The target is a gamma-glutamylcyclotransferase family protein from a Syntrophomonadaceae bacterium. Its binding site spans two helical stretches and their adjoining loops, where phenylalanines and leucines lie among charged side chains.

Target sequence: MGELVFVYGTLMREQGNHRRFFQGNPEVEFVDEGVVEGLGLYKVAAGYPGAVREKGAFTRGEVFRVSRRVLRSLDLLEDEGDLYIRRKTQVRLQSGAMVEAWVYLWNRKPDPKTRVSEHEQPWCSSSPTGKRIL

The starting design is a helical minibinder of 83 residues: MSEEERRRAVRRAIRIARRLLRAVRERGMSLQVAEMRGLLAMADMPRPLRRRVRDEIQEAAERSGDAEELLEEVIRIFERALQ

Co-folded model of the target and the binder:
């Protein structure tokens, strides 16, 4: 039994925090790729994105099943309650199914100039060095 | 939070991190599991300290190619936070 989490940044497969925290972790299972409608995606910092509610936008990402312990750890990783706010939302999976999952929404007003257009998604780190990114 | 409460939270974090390091070395705990549970070690720290410590751990992770070495550095970071 576990919690579903939709991620759209550094926790996605091939990204730094996936390698650091998710890959090979028995408390974490990849479910599918997915899309959340009504979320705009922004480069809120040099190494990570943030999504906010935005009509007409969507955000591509991945859904994982995680233990409650992992979910609590993610809250600390994302500074939940300040930088991000965790909310349940509907995710359309690549399989076609609709699921409810937790999403970390950016809790600040993003700079419009940092918007990641839908055709440039999923987000990818721009760091070419392969360094781990939190 | 009082200075005493802060020190207590840091001491608890050190105990947790040392337990995790032993679990990796002696019981074969996955390094990814240990790192993930290590985030929980900071749960009782006041937010400004937690943010600073999290940033220091991130910098150490960028330098380290070995998660066991990273856990040792995490313990050192927490020990400095007692200062």
């Amino acid at each position: 039994m576990g919690e579903l989490v939709f991620v759209y940044g550094t926790l996605m497969r091939e990204q730094g925090n996936h390698r650091r925290f998710f890959q090979g972790n028995p408390e974490v299972e990849f479910v599918d790729e997915g899309v959340v409608e009504g979320l705009g995606l922004y480069k809120v910092a040099a190494g990570y994105p943030g999504a906010v509610r935005e009509k007409g936008a969507f955000t591509r990402g991945e859904v994982f099943r995680v233990s409650r312990r992992v979910l609590r750890s993610l809250d600390l990783l994302e500074d939940e309650g300040d930088l991000y706010i965790r909310r349940k939302t509907q995710v359309r999976l690549q399989s076609g199914a609709m699921v409810e999952a937790w999403v970390y929404l950016w809790n600040r007003k993003p700079d419009p100039k940092t918007r990641v257009s839908e055709h440039e998604q999923p987000w990818c780190s721009s760091s070419p060095t392969g360094k781990r990114i939190l | 939070m009082s200075e005493e409460e802060r020190r207590r939270a840091v001491r608890r974090a050190i105990r947790i991190a040392r337990r995790l390091l032993r679990a990796v070395r002696e019981r074969g705990m996955s390094l990814q599991v240990a790192e993930m549970r290590g985030l929980l070690a900071m749960a009782d720290m006041p937010r400004p300290l937690r943010r600073r410590v999290r940033d220091e751990i991130q910098e150490a992770a960028e330098r380290s190619g070995d998660a066991e070495e990273l856990l040792e550095e995490v313990i050192r970071i927490f020990e400095r936070a007692l200062q």

All structures and binding changes here come from computation, not from the bench. Every replacement is in the binder, and each variant is compared with the parent sequence, the best design up to that point.

## Variant 1: positions 40 and 51

It would seem from the prediction that leucine 40 to phenylalanine with arginine 51 to aspartate leaves affinity far lower. In the parent, Leu40 rests against target Arg69 and Arg72, and Arg51 pairs with target Asp79. The variant cannot be placed reliably. Ring bulk or repulsion between aspartates could be responsible.

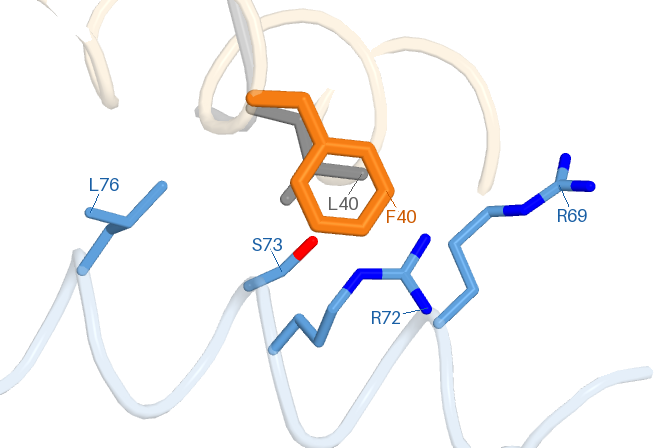
Leucine 40 to phenylalanine, overlaid on the parent pose near target Arg69 and Arg72, with the old side chain gray, the new one orange and target residues blue. Only one of the repeated predictions is pictured each time, with dashes for its possible hydrogen bonds; some don't hold up in repeat predictions, and the text doesn't count them.

## Variant 2: positions 40 and 50

Predicted binding after leucine 40 to threonine and arginine 50 to glutamine is sharply reduced. No dependable pose emerges. Both side chains shorten, which may cost Leu40's contact with the target arginines and Arg50's with target Leu76.

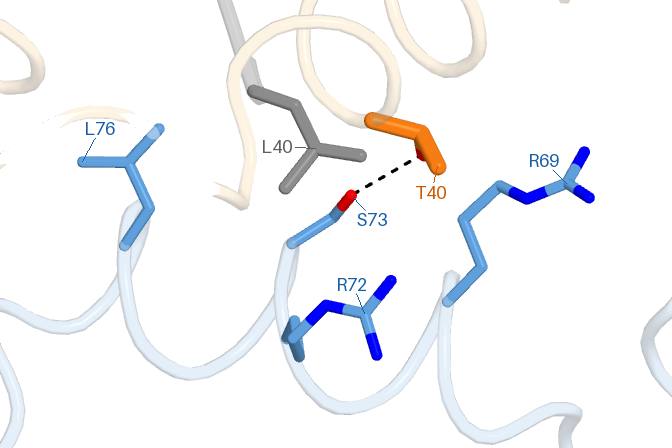
Leucine 40 to threonine, with target Arg69, Arg72 and Leu76.

## Variant 3: position 30

Serine 30 to isoleucine is predicted to bind more loosely than the parent. Ser30, in a loop, only grazes target Gly24, and the variant's placement is uncertain, so the contacts offer no explanation.

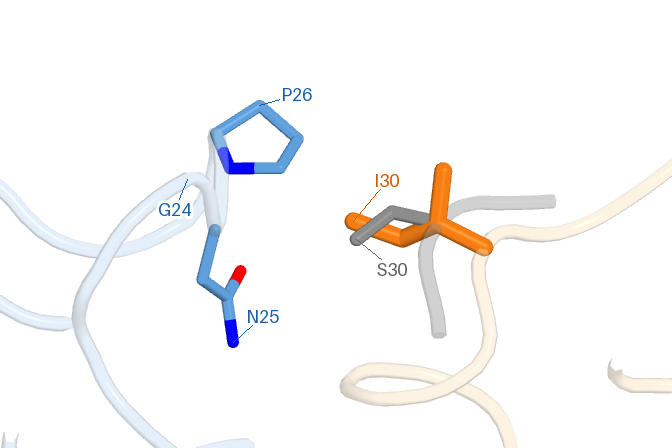
Serine 30 to isoleucine, with target Gly24, Asn25 and Pro26.

## Variant 4: positions 19 and 36

Here arginine 19 to glutamate with methionine 36 to phenylalanine greatly lowers predicted binding. Binder Arg19 has no lasting target contact, whereas Met36, on helix 2, nestles among target Phe21, Phe22, Val70 and Ser73. A rigid ring may fit poorly there, but the pose is unresolved and either replacement could matter.

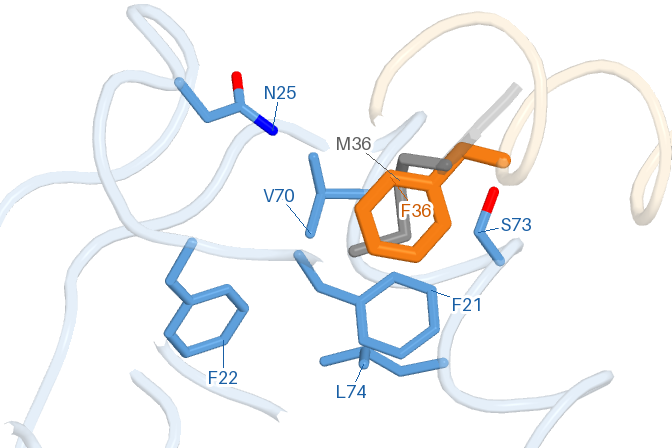
Methionine 36 to phenylalanine, with target Phe21, Phe22, Val70 and Ser73.

## Variant 5: positions 37 and 40

Given arginine 37 to asparagine and leucine 40 to alanine, the model expects much diminished binding and finds no clear pose. Asparagine cannot reproduce Arg37's salt bridge to target Glu27, and alanine probably falls short of the arginines that Leu40 touches.

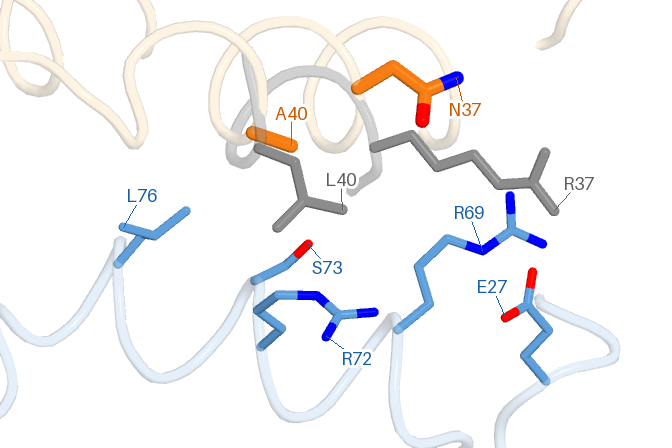
Arginine 37 to asparagine and leucine 40 to alanine, with target Glu27, Arg69 and Arg72.

## Variant 6: position 36

It would seem that methionine 36 to proline leaves predicted affinity far lower, with no trustworthy pose. Proline lacks methionine's reach toward target Phe22 and Val70, and in this parent nothing appears to compensate.

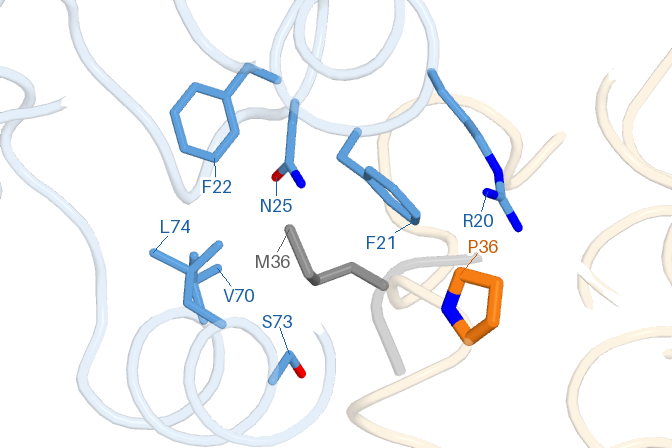
Methionine 36 to proline, overlaid on the parent pose near target Phe21, Phe22 and Val70.

## Variant 7: positions 43 and 61

Modelled binding after alanine 43 to arginine and alanine 61 to glutamate is reduced. The alanines merely brush target Leu76 and Arg20, respectively. Without a credible pose, the cause remains unclear.

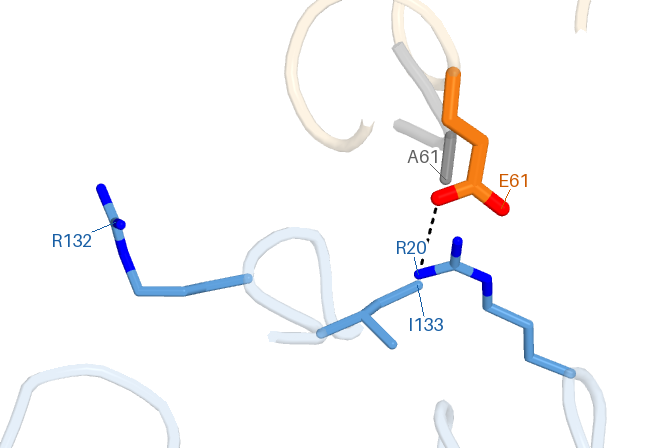
Alanine 61 to glutamate, with target Arg20, Arg132 and Ile133.

## Variant 8: position 40

Leucine 40 to valine is predicted to bind far more loosely, and the complex is poorly defined. Valine is still hydrophobic, but shorter and less comfortable in a helix. Leucine's particular shape seems to suit the hydrocarbon stems of target Arg69 and Arg72.

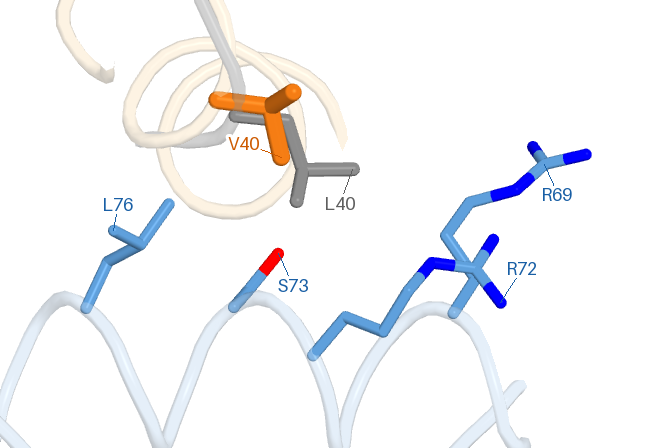
Leucine 40 to valine, with target Arg69, Arg72 and Ser73.

## Variant 9: positions 61 and 70

Here alanine 61 to serine with leucine 70 to phenylalanine lowers predicted binding. Both original residues sit at the fringe, just within reach of target Arg20. No firm pose is available to explain the loss.

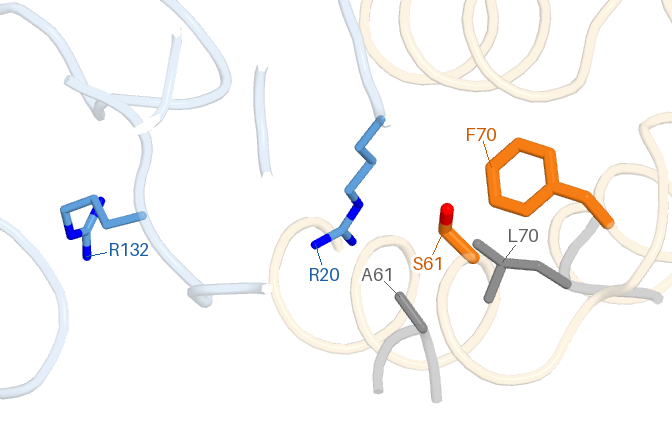
Alanine 61 to serine and leucine 70 to phenylalanine, with target Arg20 and Arg132.

## Variant 10: positions 35 and 36

Given glutamate 35 to tyrosine and methionine 36 to proline, the model expects greatly improved binding. Tyr35 gives up the salt bridge to target Arg20 but still lies against that residue and Phe21. Pro36 keeps methionine's contact with Phe21 and the backbone hydrogen bond to target Ser73. Binder Gln32 gains a backbone hydrogen bond to target Asn25, and binder Met42 reaches target Leu76.

Proline alone fares badly, so tyrosine makes the difference in this background, perhaps by offering a broad face to the arginine and the aromatic ring. Tyrosine is untested without proline. This variant becomes the parent sequence.

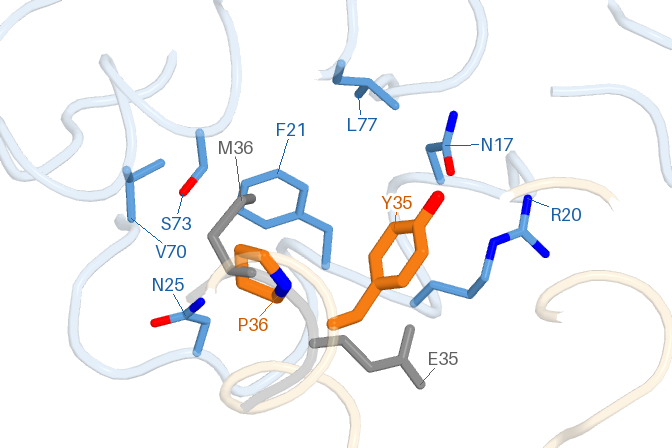
Glutamate 35 to tyrosine and methionine 36 to proline, with target Arg20, Phe21 and Ser73.

## Variant 11: position 37

It would seem that arginine 37 to leucine leaves predicted affinity about where it was. Leucine trades a positive charge near target Arg69 for packing against it, apparently to little effect. The parent keeps Arg37.

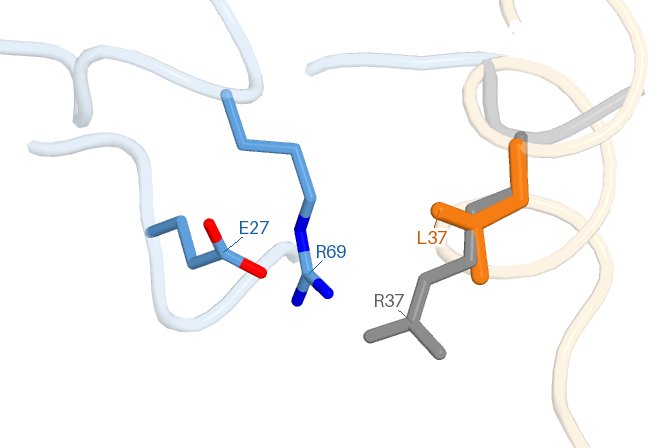
Arginine 37 to leucine, with target Glu27 and Arg69.

## Variant 12: positions 36 and 61

Computed binding after proline 36 to isoleucine and alanine 61 to valine is sharply reduced. Ile36 touches target Phe21, Arg69 and Ser73 but loses the backbone hydrogen bond to Ser73, while Val61 withdraws from target Arg20. Binder Gln32 switches its hydrogen bond from target Asn25 to Gln23. The bulkier pair may shift how the binder sits.

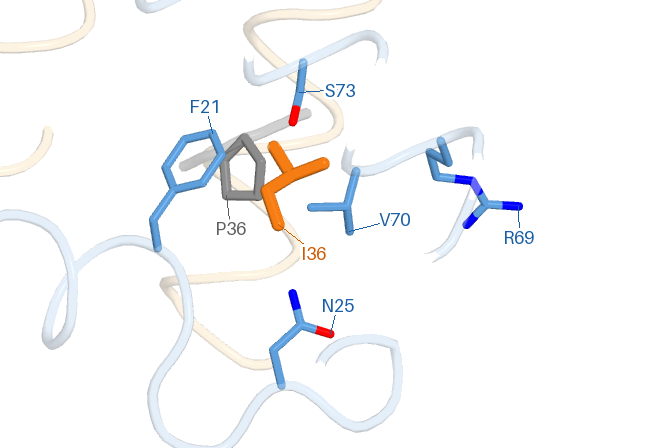
Proline 36 to isoleucine, with target Phe21, Arg69 and Ser73.

## Variant 13: position 30

Serine 30 to isoleucine is predicted to bind more tightly than the current parent. Serine has no steady contact here, whereas isoleucine covers target Gly24, whose lack of a side chain leaves the backbone accessible. Binder Leu39 regains target Phe21 and binder Glu62 meets target Arg20, though Pro36 loses its hydrogen bond and Met42 and Ala61 their packing.

The same replacement hurts the starting design, so its benefit seems to depend on the pose adopted with Tyr35 and Pro36. This variant is the new parent sequence.

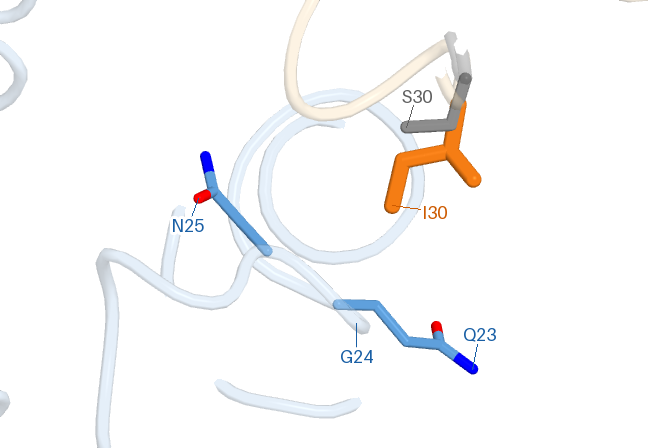
Serine 30 to isoleucine, with target Gln23, Gly24 and Asn25.

## Variant 14: positions 39 and 62

Here leucine 39 to phenylalanine with glutamate 62 to histidine keeps predicted binding about steady. Phe39 retains target Phe21 and Leu77 and adds Leu76, while His62 largely leaves target Arg20. The effects may cancel, or both may be small. Neither replacement is kept.

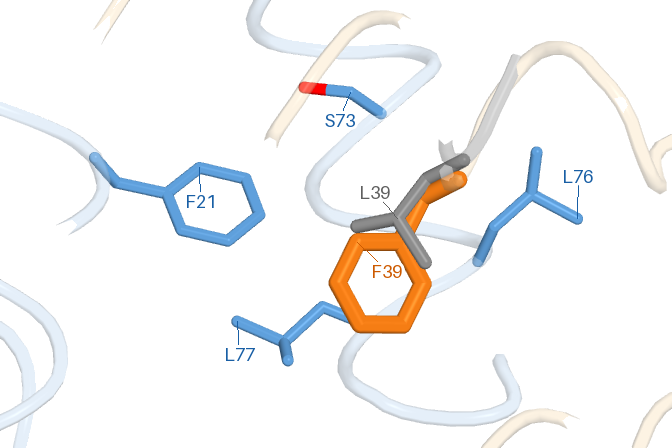
Leucine 39 to phenylalanine, with target Phe21, Leu76 and Leu77.

## Variant 15: positions 35 and 62

Given tyrosine 35 to leucine and glutamate 62 to aspartate, the model expects diminished binding. Leu35 still meets target Arg20 and Phe21, and Asp62 turns glutamate's packing on Arg20 into a salt bridge. The ring may be worth more than that ion pair, though the replacements are not separated.

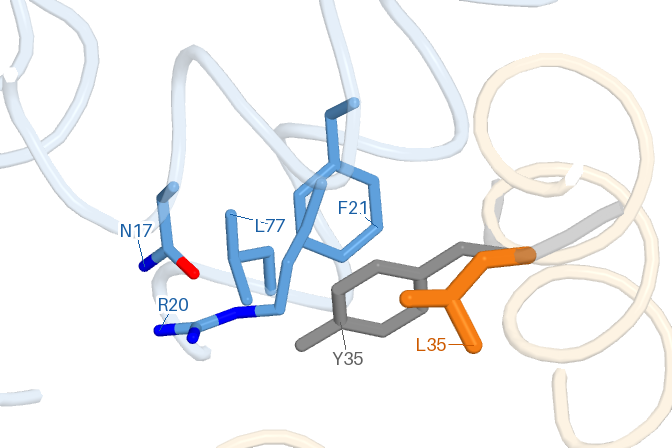
Tyrosine 35 to leucine, with target Arg20, Phe21 and Leu77.

## Variant 16: position 40

It would seem that leucine 40 to glycine leaves predicted affinity far lower. Packing on target Arg69, Arg72 and Ser73 gives way to a glancing contact with Leu76. Glycine probably leaves a gap and may also loosen helix 2.

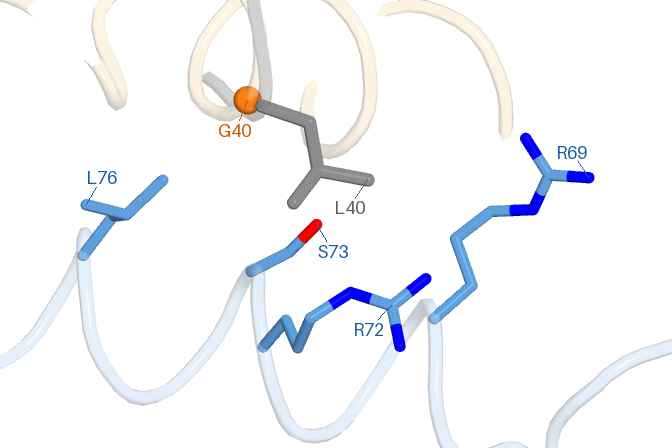
Leucine 40 to glycine, with target Arg69, Arg72, Ser73 and Leu76.

## Variant 17: position 39

Predicted binding after leucine 39 to glutamine is greatly reduced. Gln39 abandons target Phe21 and Leu77 for Ser73, and binder Pro36 also loses Phe21. A polar amide appears ill suited to this hydrophobic patch.

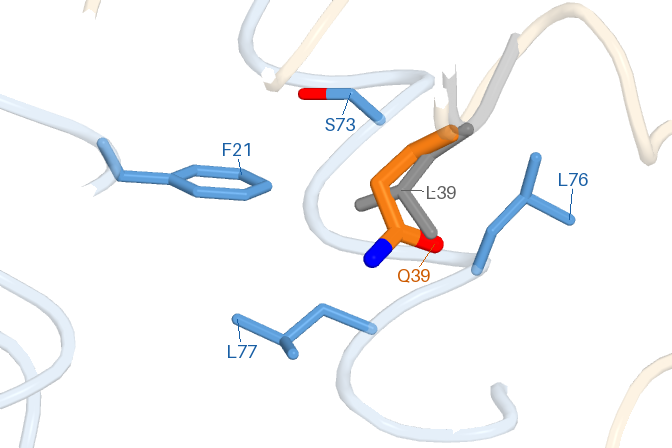
Leucine 39 to glutamine, with target Phe21, Ser73 and Leu77.

## What the target wants

The best design is variant 13, which carries Ile30, Tyr35 and Pro36 and is predicted to bind far better than the start, with a confidently modelled interface.

Final sequence: MSEEERRRAVRRAIRIARRLLRAVRERGMILQVAYPRGLLAMADMPRPLRRRVRDEIQEAAERSGDAEELLEEVIRIFERALQ

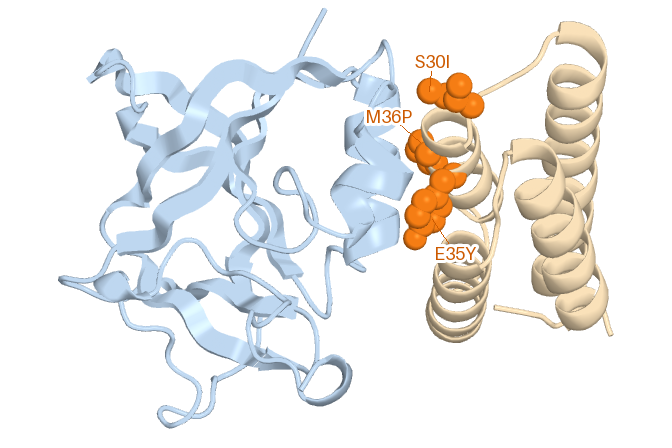
The final complex, with the target pale blue, the binder pale orange and side chains that differ from the start as orange spheres.

The predictions favor a binder whose helix 2 covers target Arg20 and Phe21 with Gln32 and an aromatic Tyr35, with Pro36 alongside on Phe21. Position 39 needs a hydrophobic side chain, leucine or possibly phenylalanine, against target Phe21 and Leu77. Position 40 favors leucine against target Arg69 and Arg72, while position 37 accepts arginine or leucine. With Tyr35 and Pro36 present, isoleucine at 30 usefully covers target Gly24. On helix 3, Arg47 and Arg51 complement target Asp79 and Asp82, and Arg50 and Arg54 lie against target Leu76 and Leu77, although none is tested alone.

The predictions argue against shrinking Leu40, making position 39 polar, or introducing Pro36 or Ile30 by itself into the starting sequence.